Engineer: The target is a methylated-DNA–[protein]-cysteine S-methyltransferase from Nitrospirota, a DNA repair enzyme, or possibly one domain of it. The binder is a 65-residue minibinder.

Target sequence: MKYDRYFFDYLTTQFGRFFLIYSDAAITGTTFTAPENAEYKKCGLPLFSELNEYFCGKRREFTQGLINFSDMTPFRRSVYNELLRVPFGEVITYGGLARRVGKPSSARAVGQAMRVNPFPILIPCHRVIGSSGSLGGYSEGIDIKIKLLEFEKKG

Starting binder: DIDPYEEVEVTFEADDGTEVTVKAKPNGTTKTVTFTDKDGNEVTYIIIVYVNDKGEIEVIPFPKQ

Structure prediction before any mutation:
Amino acid sequence: MKYDRYFFDYLTTQFGRFFLIYSDAAITGTTFTAPENAEYKKCGLPLFSELNEYFCGKRREFTQGLINFSDMTPFRRSVYNELLRVPFGEVITYGGLARRVGKPSSARAVGQAMRVNPFPILIPCHRVIGSSGSLGGYSEGIDIKIKLLEFEKKG
Amino acid sequence: DIDPYEEVEVTFEADDGTEVTVKAKPNGTTKTVTFTDKDGNEVTYIIIVYVNDKGEIEVIPFPKQ
């Protein structure tokens, strides 16, 4: 893909700034890290408003079908689709998610899919946890993961 | 000042109102807890025990799916 123009807008949340990255009226990513290859432009996409409502405690589910999975491997697509079924305030283990996608020995590969999730919050990788010992990593930091889980449990 | 490497007693409330007390390290790791609920069913929770920004021990309980 050559020289697509990427834009970002952001929300100031209790967890820090949360960025939505988009191009041509389509979301291309979300992140808690300031994007380096995008220009600020106020976003009118529906998911931006929905993200604001989520962080304000007024929304638990996002409009489905607005994230493009076409560039993902079949395995990652299956993992993210099953993860989308885990409700706000609930969790699943890495092994549990591996079983739901029909690949019960793939917990490590599930972990990799969580690490490379381009749409944190919208694809709720913070809801995937270790069963004993390690909470599991979070691309945006373990502290944010704990705070998100606390926020969802109490909201 | 709380030592995150030393176990402390923590109590959480299951969905049915059962109070469960276990020992856990307040260092942000998970612990699997199995107990008998009020209906006599064996249930399993995963808890996260950590020290919050105010220096207080918090427990986040999740029923294991």

Where do they meet?

Analyst: The site includes the target's loop from I129 to L135, a helical surface from I142 to K153, and nearby loop residues such as V91. The binder faces it mainly with strands 3, 4 and 5. Every structure and outcome here is a computational prediction, not an assay result. Each mutant is compared with the best design so far, the baseline.

Engineer: In the binder, T32 hydrogen-bonds to the backbone of target S131, I48 rests on L135, and Q65 hydrogen-bonds to E90. What do T32V, I48R and Q65R do?

Analyst: The mutant is predicted to bind far more weakly, and has no reliable pose. Valine lacks threonine's hydroxyl, and arginine would bring a charge against the nonpolar L135. Either could hurt, but the replacements can't be separated.

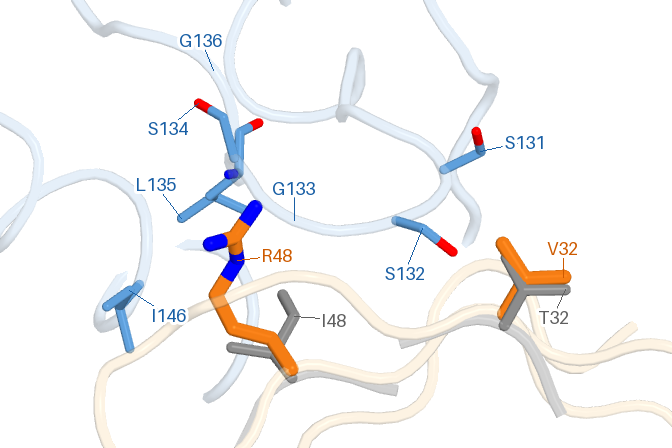
T32V and I48R, laid onto the baseline's pose near target S131 and L135, with old side chains gray, new ones orange and target residues blue. Here and below, any dashes link polar atoms that lie close in one sampled model; only those that persist from model to model count as bonds in the text.

Engineer: What about T30N, K31Q and T32S? Binder T30 hydrogen-bonds to the target backbone at G130, S132 and G133 and lies against G130 and L135. K31 grazes S131, to which T32 bonds.

Analyst: That scores below the baseline, with its placement uncertain. Both threonines give way to polar residues without a branch at the beta carbon, so their shape, which suits a strand, may matter.

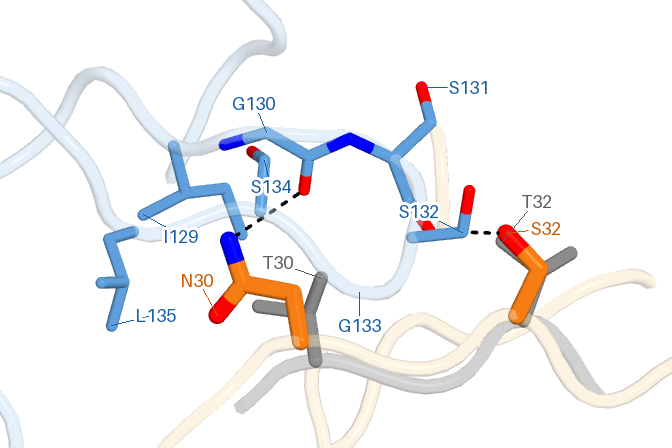
T30N and T32S beside the target's I129 to L135 loop.

Engineer: Binder G28, in strand 3, only brushes target L135 and I146. How does G28N fare?

Analyst: It is predicted to bind more tightly and becomes the baseline. N28 nestles against I142 and I146 and makes a backbone-to-backbone hydrogen bond with L135. Binder T30 also gains I129, and T32 pairs its backbone with S131, though I46 loses S131. The side chain probably fills space that glycine leaves empty beside the helix.

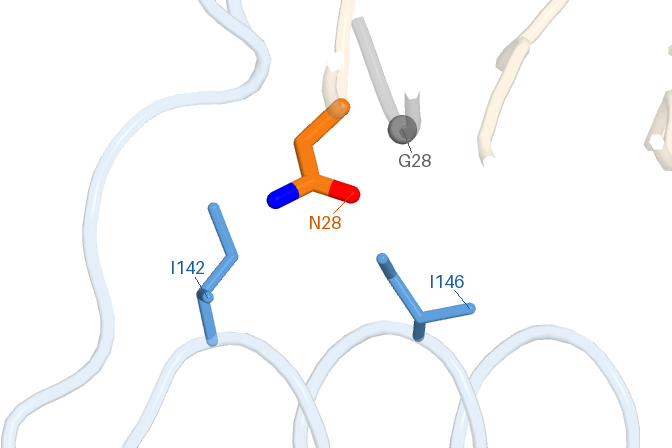
G28N with target I142 and I146.

Engineer: Take I46V with D53T. The binder's I46 leans on target I129, and D53, in a loop, forms a salt bridge with K147.

Analyst: The modelled interface deteriorates. V46 still reaches I129, and T30 adds a bond to the backbone of target S134, but T53 has no lasting contact. The lost charge pair is a plausible cause, though the smaller valine may contribute.

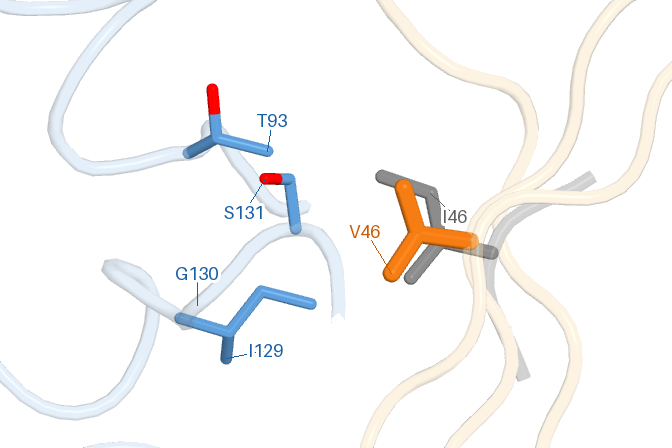
I46V near target I129 and S131.

Engineer: And N28D with D53Q? N28 has its L135 backbone bond and its contacts with target I142 and I146, while D53 pairs with K147.

Analyst: This mutant ranks lower. D28 keeps the backbone bond but loses both isoleucines, and the neutral Q53 hardly reaches K147. A carboxylate likely suits the lysine much better than it suits that nonpolar patch.

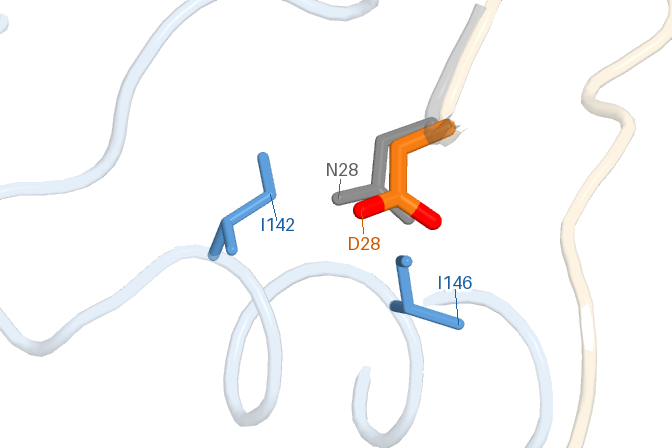
N28D with target I142 and I146.

Engineer: Consider T30S and Y50F. T30 sits against target I129, G130 and L135 and bonds to the loop's backbone. Y50, in strand 4, covers I146 and E150 and hydrogen-bonds to E150.

Analyst: The pair is far inferior by the score. S30 still bonds to G130 and G133 and adds S134, but loses the S132 bond and its packing against I129 and G130. Binder T32 also loses a bond to S132, and F50 retains only I146. Removing a methyl and a hydroxyl seems to loosen the hold on loop and helix together.

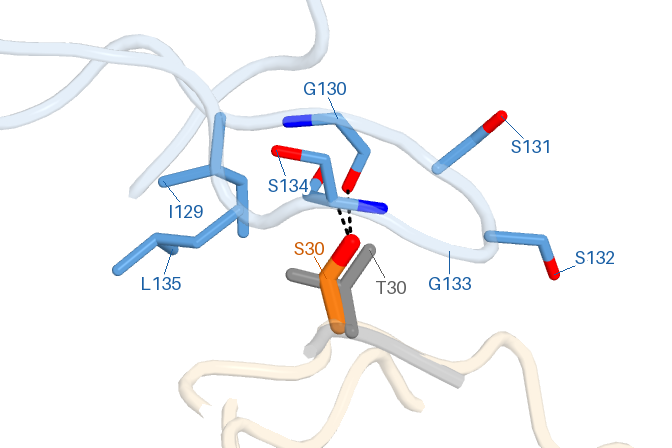
T30S against target residues I129 to L135.

Engineer: Binder K31 skims target S131 and S132, I60 meets E150 and K153, and F62 lies across G89, V91, L149 and K153. What happens with K31Y, I60V and F62Y?

Analyst: Predicted binding is much weaker, and no dependable pose emerges. Valine may be too short to cover the helix from position 60, but without contacts to compare, the cause stays open.

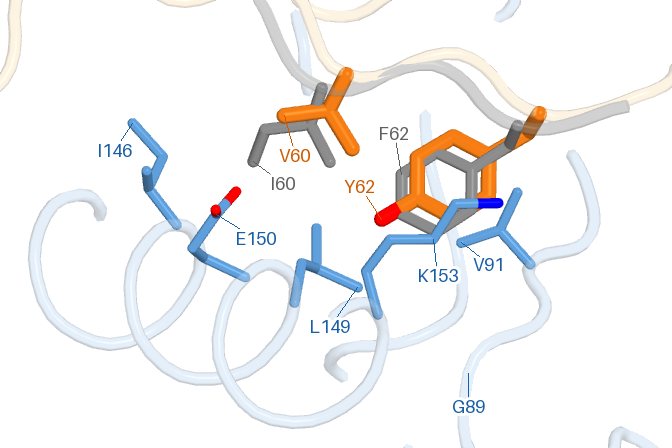
F62Y and I60V among target V91, L149, E150 and K153.

Engineer: How about T29V, I48M and Y50F? T29 contacts target G133, I48 contacts L135, and Y50 holds I146 and E150.

Analyst: The mutant scores far below the baseline and can't be placed with confidence. Phenylalanine again removes the hydroxyl that bonds to E150, but trading a branched isoleucine for a flexible methionine could also cost.

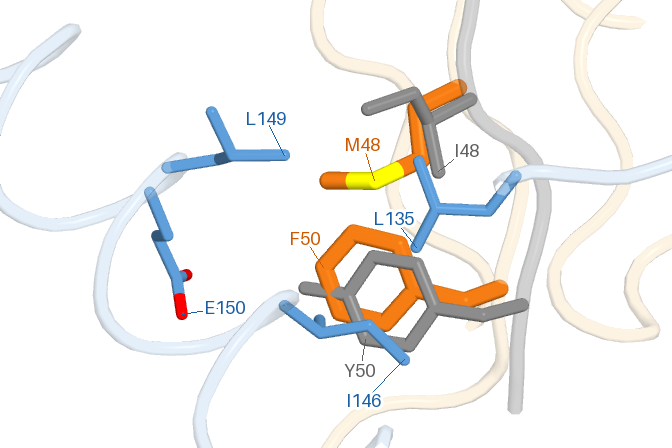
I48M and Y50F near target L135, I146 and E150.

Engineer: Now Y50A with I60L. Y50 touches target I146 and bonds to E150, and I60 lies against E150 and K153.

Analyst: It ranks lower. A50 keeps I146 but gives up E150, while L60 shifts to L149 and E150. Losing the tyrosine's ring and hydrogen bond is a reasonable suspect, though this mutant doesn't isolate it.

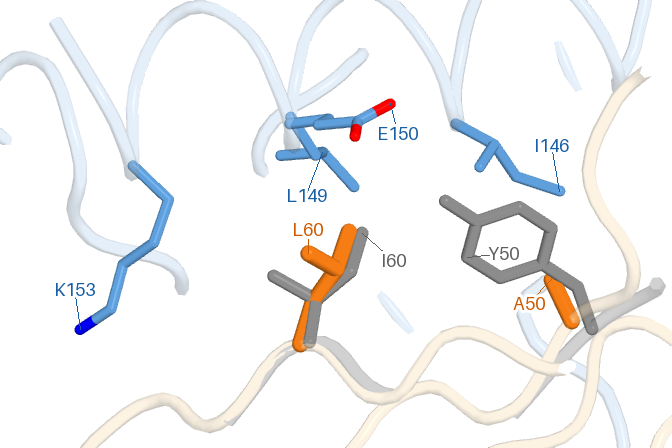
I60L and Y50A along target I146, L149, E150 and K153.

Engineer: What of T30S, I46Y and F62D? T30 grips the target loop, I46 meets I129, and F62 spans G89, V91, L149 and K153.

Analyst: The modelled interface deteriorates sharply, leaving no trustworthy pose. Aspartate would put a charge where a ring covers V91 and L149, tyrosine might crowd I129, and serine again trims position 30. Any of these could be responsible.

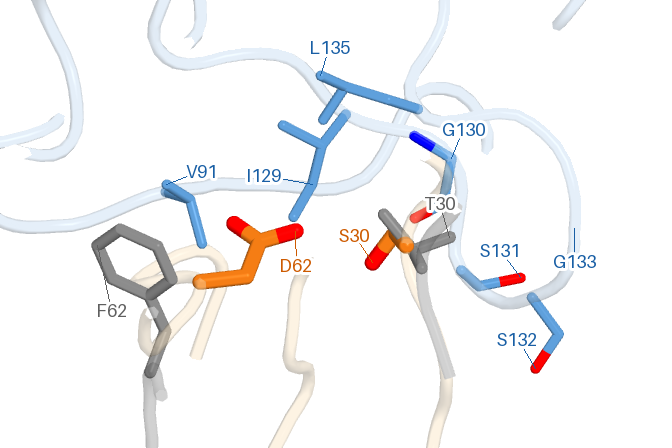
T30S and F62D, laid onto the baseline's pose, with target V91 and the loop around G130.

Engineer: Suppose we take T30Y and T36K. T30 is tucked against target I129, G130 and L135, while T36 has no regular contact.

Analyst: This is predicted to bind much more weakly, with no settled pose. Since position 36 lies off the interface, I suspect the tyrosine is too bulky for a spot so close to the target's backbone.

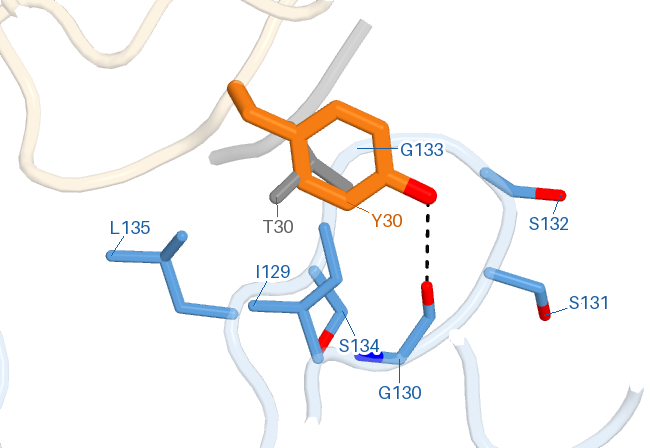
T30Y beside target residues I129 to L135.

Engineer: What do T29S and I60L give together? T29 rests against target G133, and I60 against E150 and K153.

Analyst: The modelled interface improves, and both replacements enter the baseline. S29 only grazes G133, L60 meets L149 and E150, and binder K64 comes near the like-charged target R99. Leucine's shape may reach the nonpolar L149 better, though serine could share the credit. This also strengthens the suspicion against Y50A in the earlier pairing.

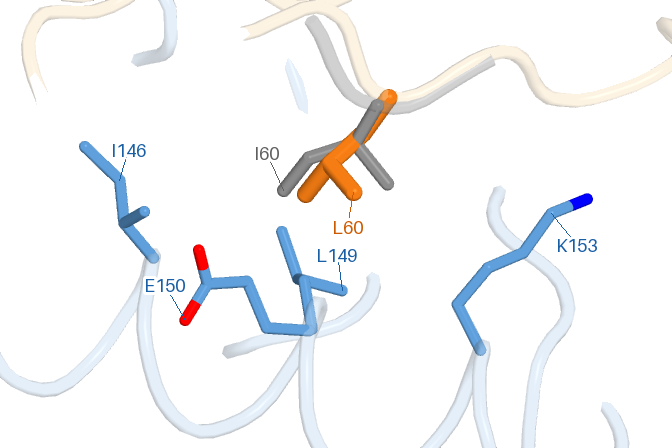
I60L with target L149, E150 and K153.

Engineer: Then there are Y5N, E58K and F62Y. In this baseline, binder Y5 and E58 have no persistent target contact, and F62 touches V91, L149 and K153.

Analyst: The mutant is superior by the score, so all three are carried forward. N5 and K58 stay off the interface, and Y62 keeps V91 and K153 but not L149. Binder I46 regains S131, and K64 no longer sits near R99. The contacts don't clearly explain the gain, but tyrosine is evidently acceptable at 62, despite its presence in an earlier losing mutant.

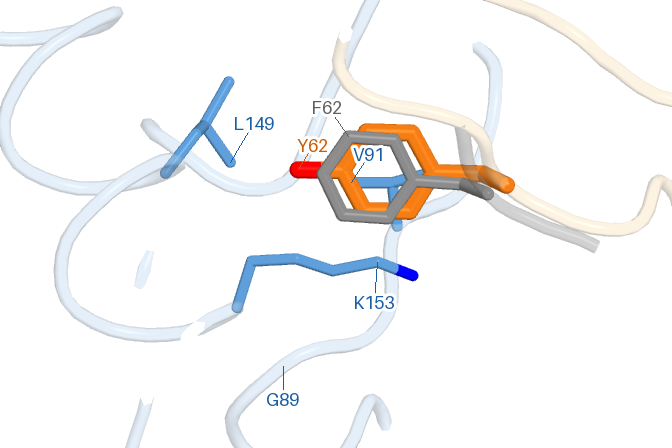
F62Y near target V91, L149 and K153.

Engineer: How do N28P, T30V and I46A fare? N28 now touches just target I146. T30 bonds to the backbone at G130, S132, G133 and S134 and contacts G130 and L135. I46 meets I129 and S131.

Analyst: They rank about level with the baseline, which stays. P28 lies against L135, I142 and I146, while A46 scarcely reaches I129. V30 loses the side-chain hydrogen bonds but keeps the backbone pairing with G133 and fits against I129, G130, S131 and L135. Added nonpolar contact may offset the losses. Valine has threonine's shape, which suggests that shape matters more than the hydroxyl here.

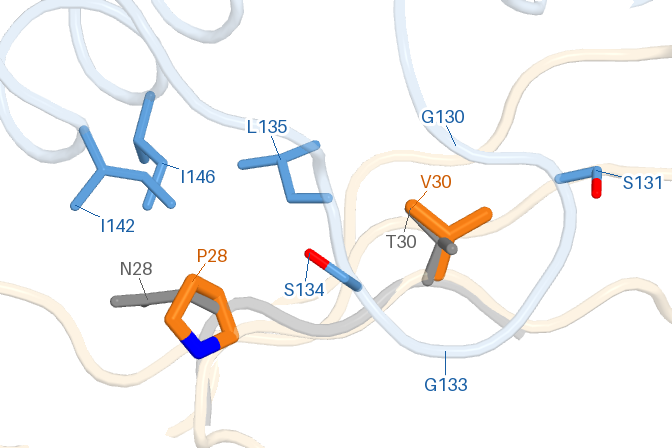
T30V and N28P with target G130, L135, I142 and I146.

Engineer: And T30F with T32H? Both threonines bond to the target loop's backbone, T32 at S131.

Analyst: The mutant ranks far lower and has no credible pose. The rings probably hold strand 3 away from the loop, in keeping with the T30Y mutant.

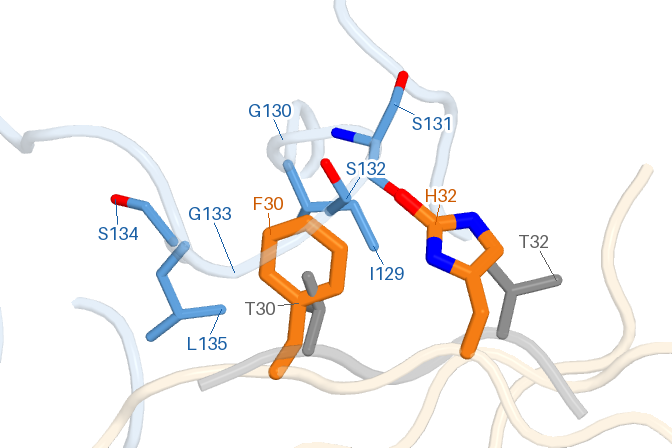
T30F and T32H along target residues I129 to L135.

Engineer: What about N28Q, T30A and Y62S? N28 contacts target I146, T30 the loop, and Y62 both V91 and K153.

Analyst: It scores well below the baseline, by a large margin. Q28 keeps I146 and adds a hydrogen bond to target D143, but A30 has only the G133 backbone pairing, and S62 makes just glancing contact with V91 and K153. The new bond apparently can't make up for shrinking the other two side chains.

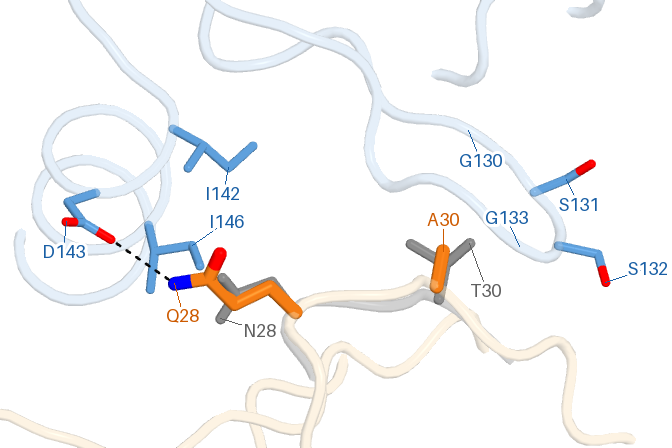
T30A and N28Q with target G133, D143 and I146.

Engineer: Binder L60 lies across target L149, E150 and K153. What does L60E do?

Analyst: Predicted binding is far weaker. E60 loses that packing and sits near the negative E150, and T30 loses one of its bonds to G133. The replacement stands alone, so it accounts for the drop, probably through charge repulsion and lost nonpolar cover.

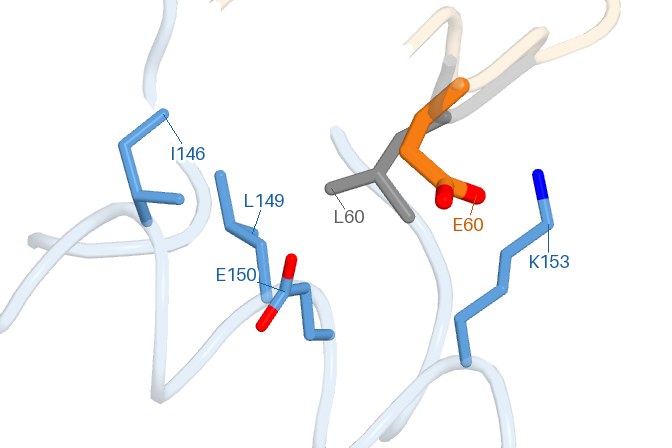
L60E near target L149, E150 and K153.

Engineer: Binder P61 hydrogen-bonds through its backbone to target K153. How does P61L compare?

Analyst: It is inferior by the score. L61 keeps that bond, so the contacts offer no explanation. Proline's rigid ring may help hold this part of strand 5 in shape.

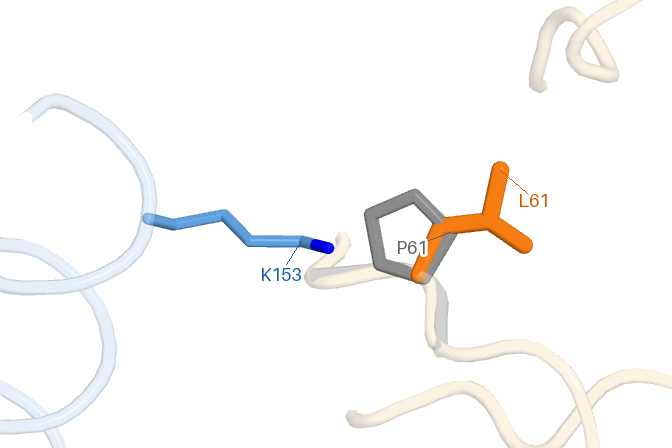
P61L beside target K153.

Engineer: Which design is best overall?

Analyst: The one carrying Y5N, G28N, T29S, E58K, I60L and F62Y. It ranks far higher than the start, and its predicted interface is confident.

Final binder: DIDPNEEVEVTFEADDGTEVTVKAKPNNSTKTVTFTDKDGNEVTYIIIVYVNDKGEIKVLPYPKQ

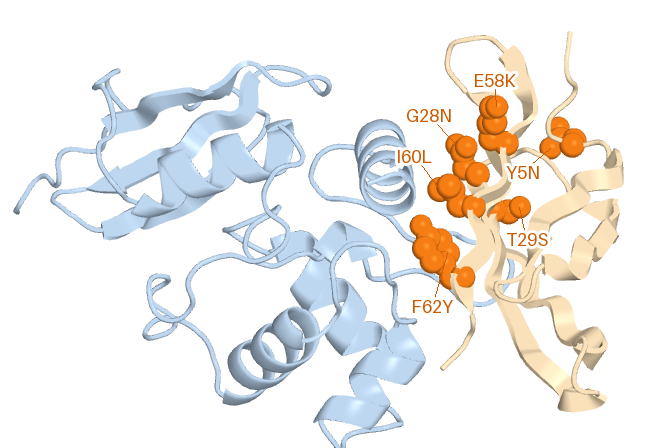
The whole final complex, with the target pale blue, the binder pale orange and side chains that differ from the start as orange spheres.

Engineer: So what does this target want from a binder?

Analyst: The predictions favor a strand lying close along the target's I129 to L135 loop. Binder position 30 suits a small, beta-branched side chain: threonine, or valine in one combination. Threonine at 32 and isoleucines at 46 and 48 complete that contact. At 28, asparagine beats glycine in reaching toward target I146, and proline may serve too.

Along the target helix, they favor tyrosine at 50 for I146 and E150, aspartate at 53 for K147, leucine at 60 over L149, proline at 61, and an aromatic ring at 62 against V91 and K153.

The clearest things to avoid are glutamate at 60 and leucine in place of P61, each seen on its own. Mutants with several replacements also argue, less firmly, against rings at 30 or 32, shrinking 30 or 62, charges beside the nonpolar patches, and giving up the Y50 hydroxyl or the D53 charge.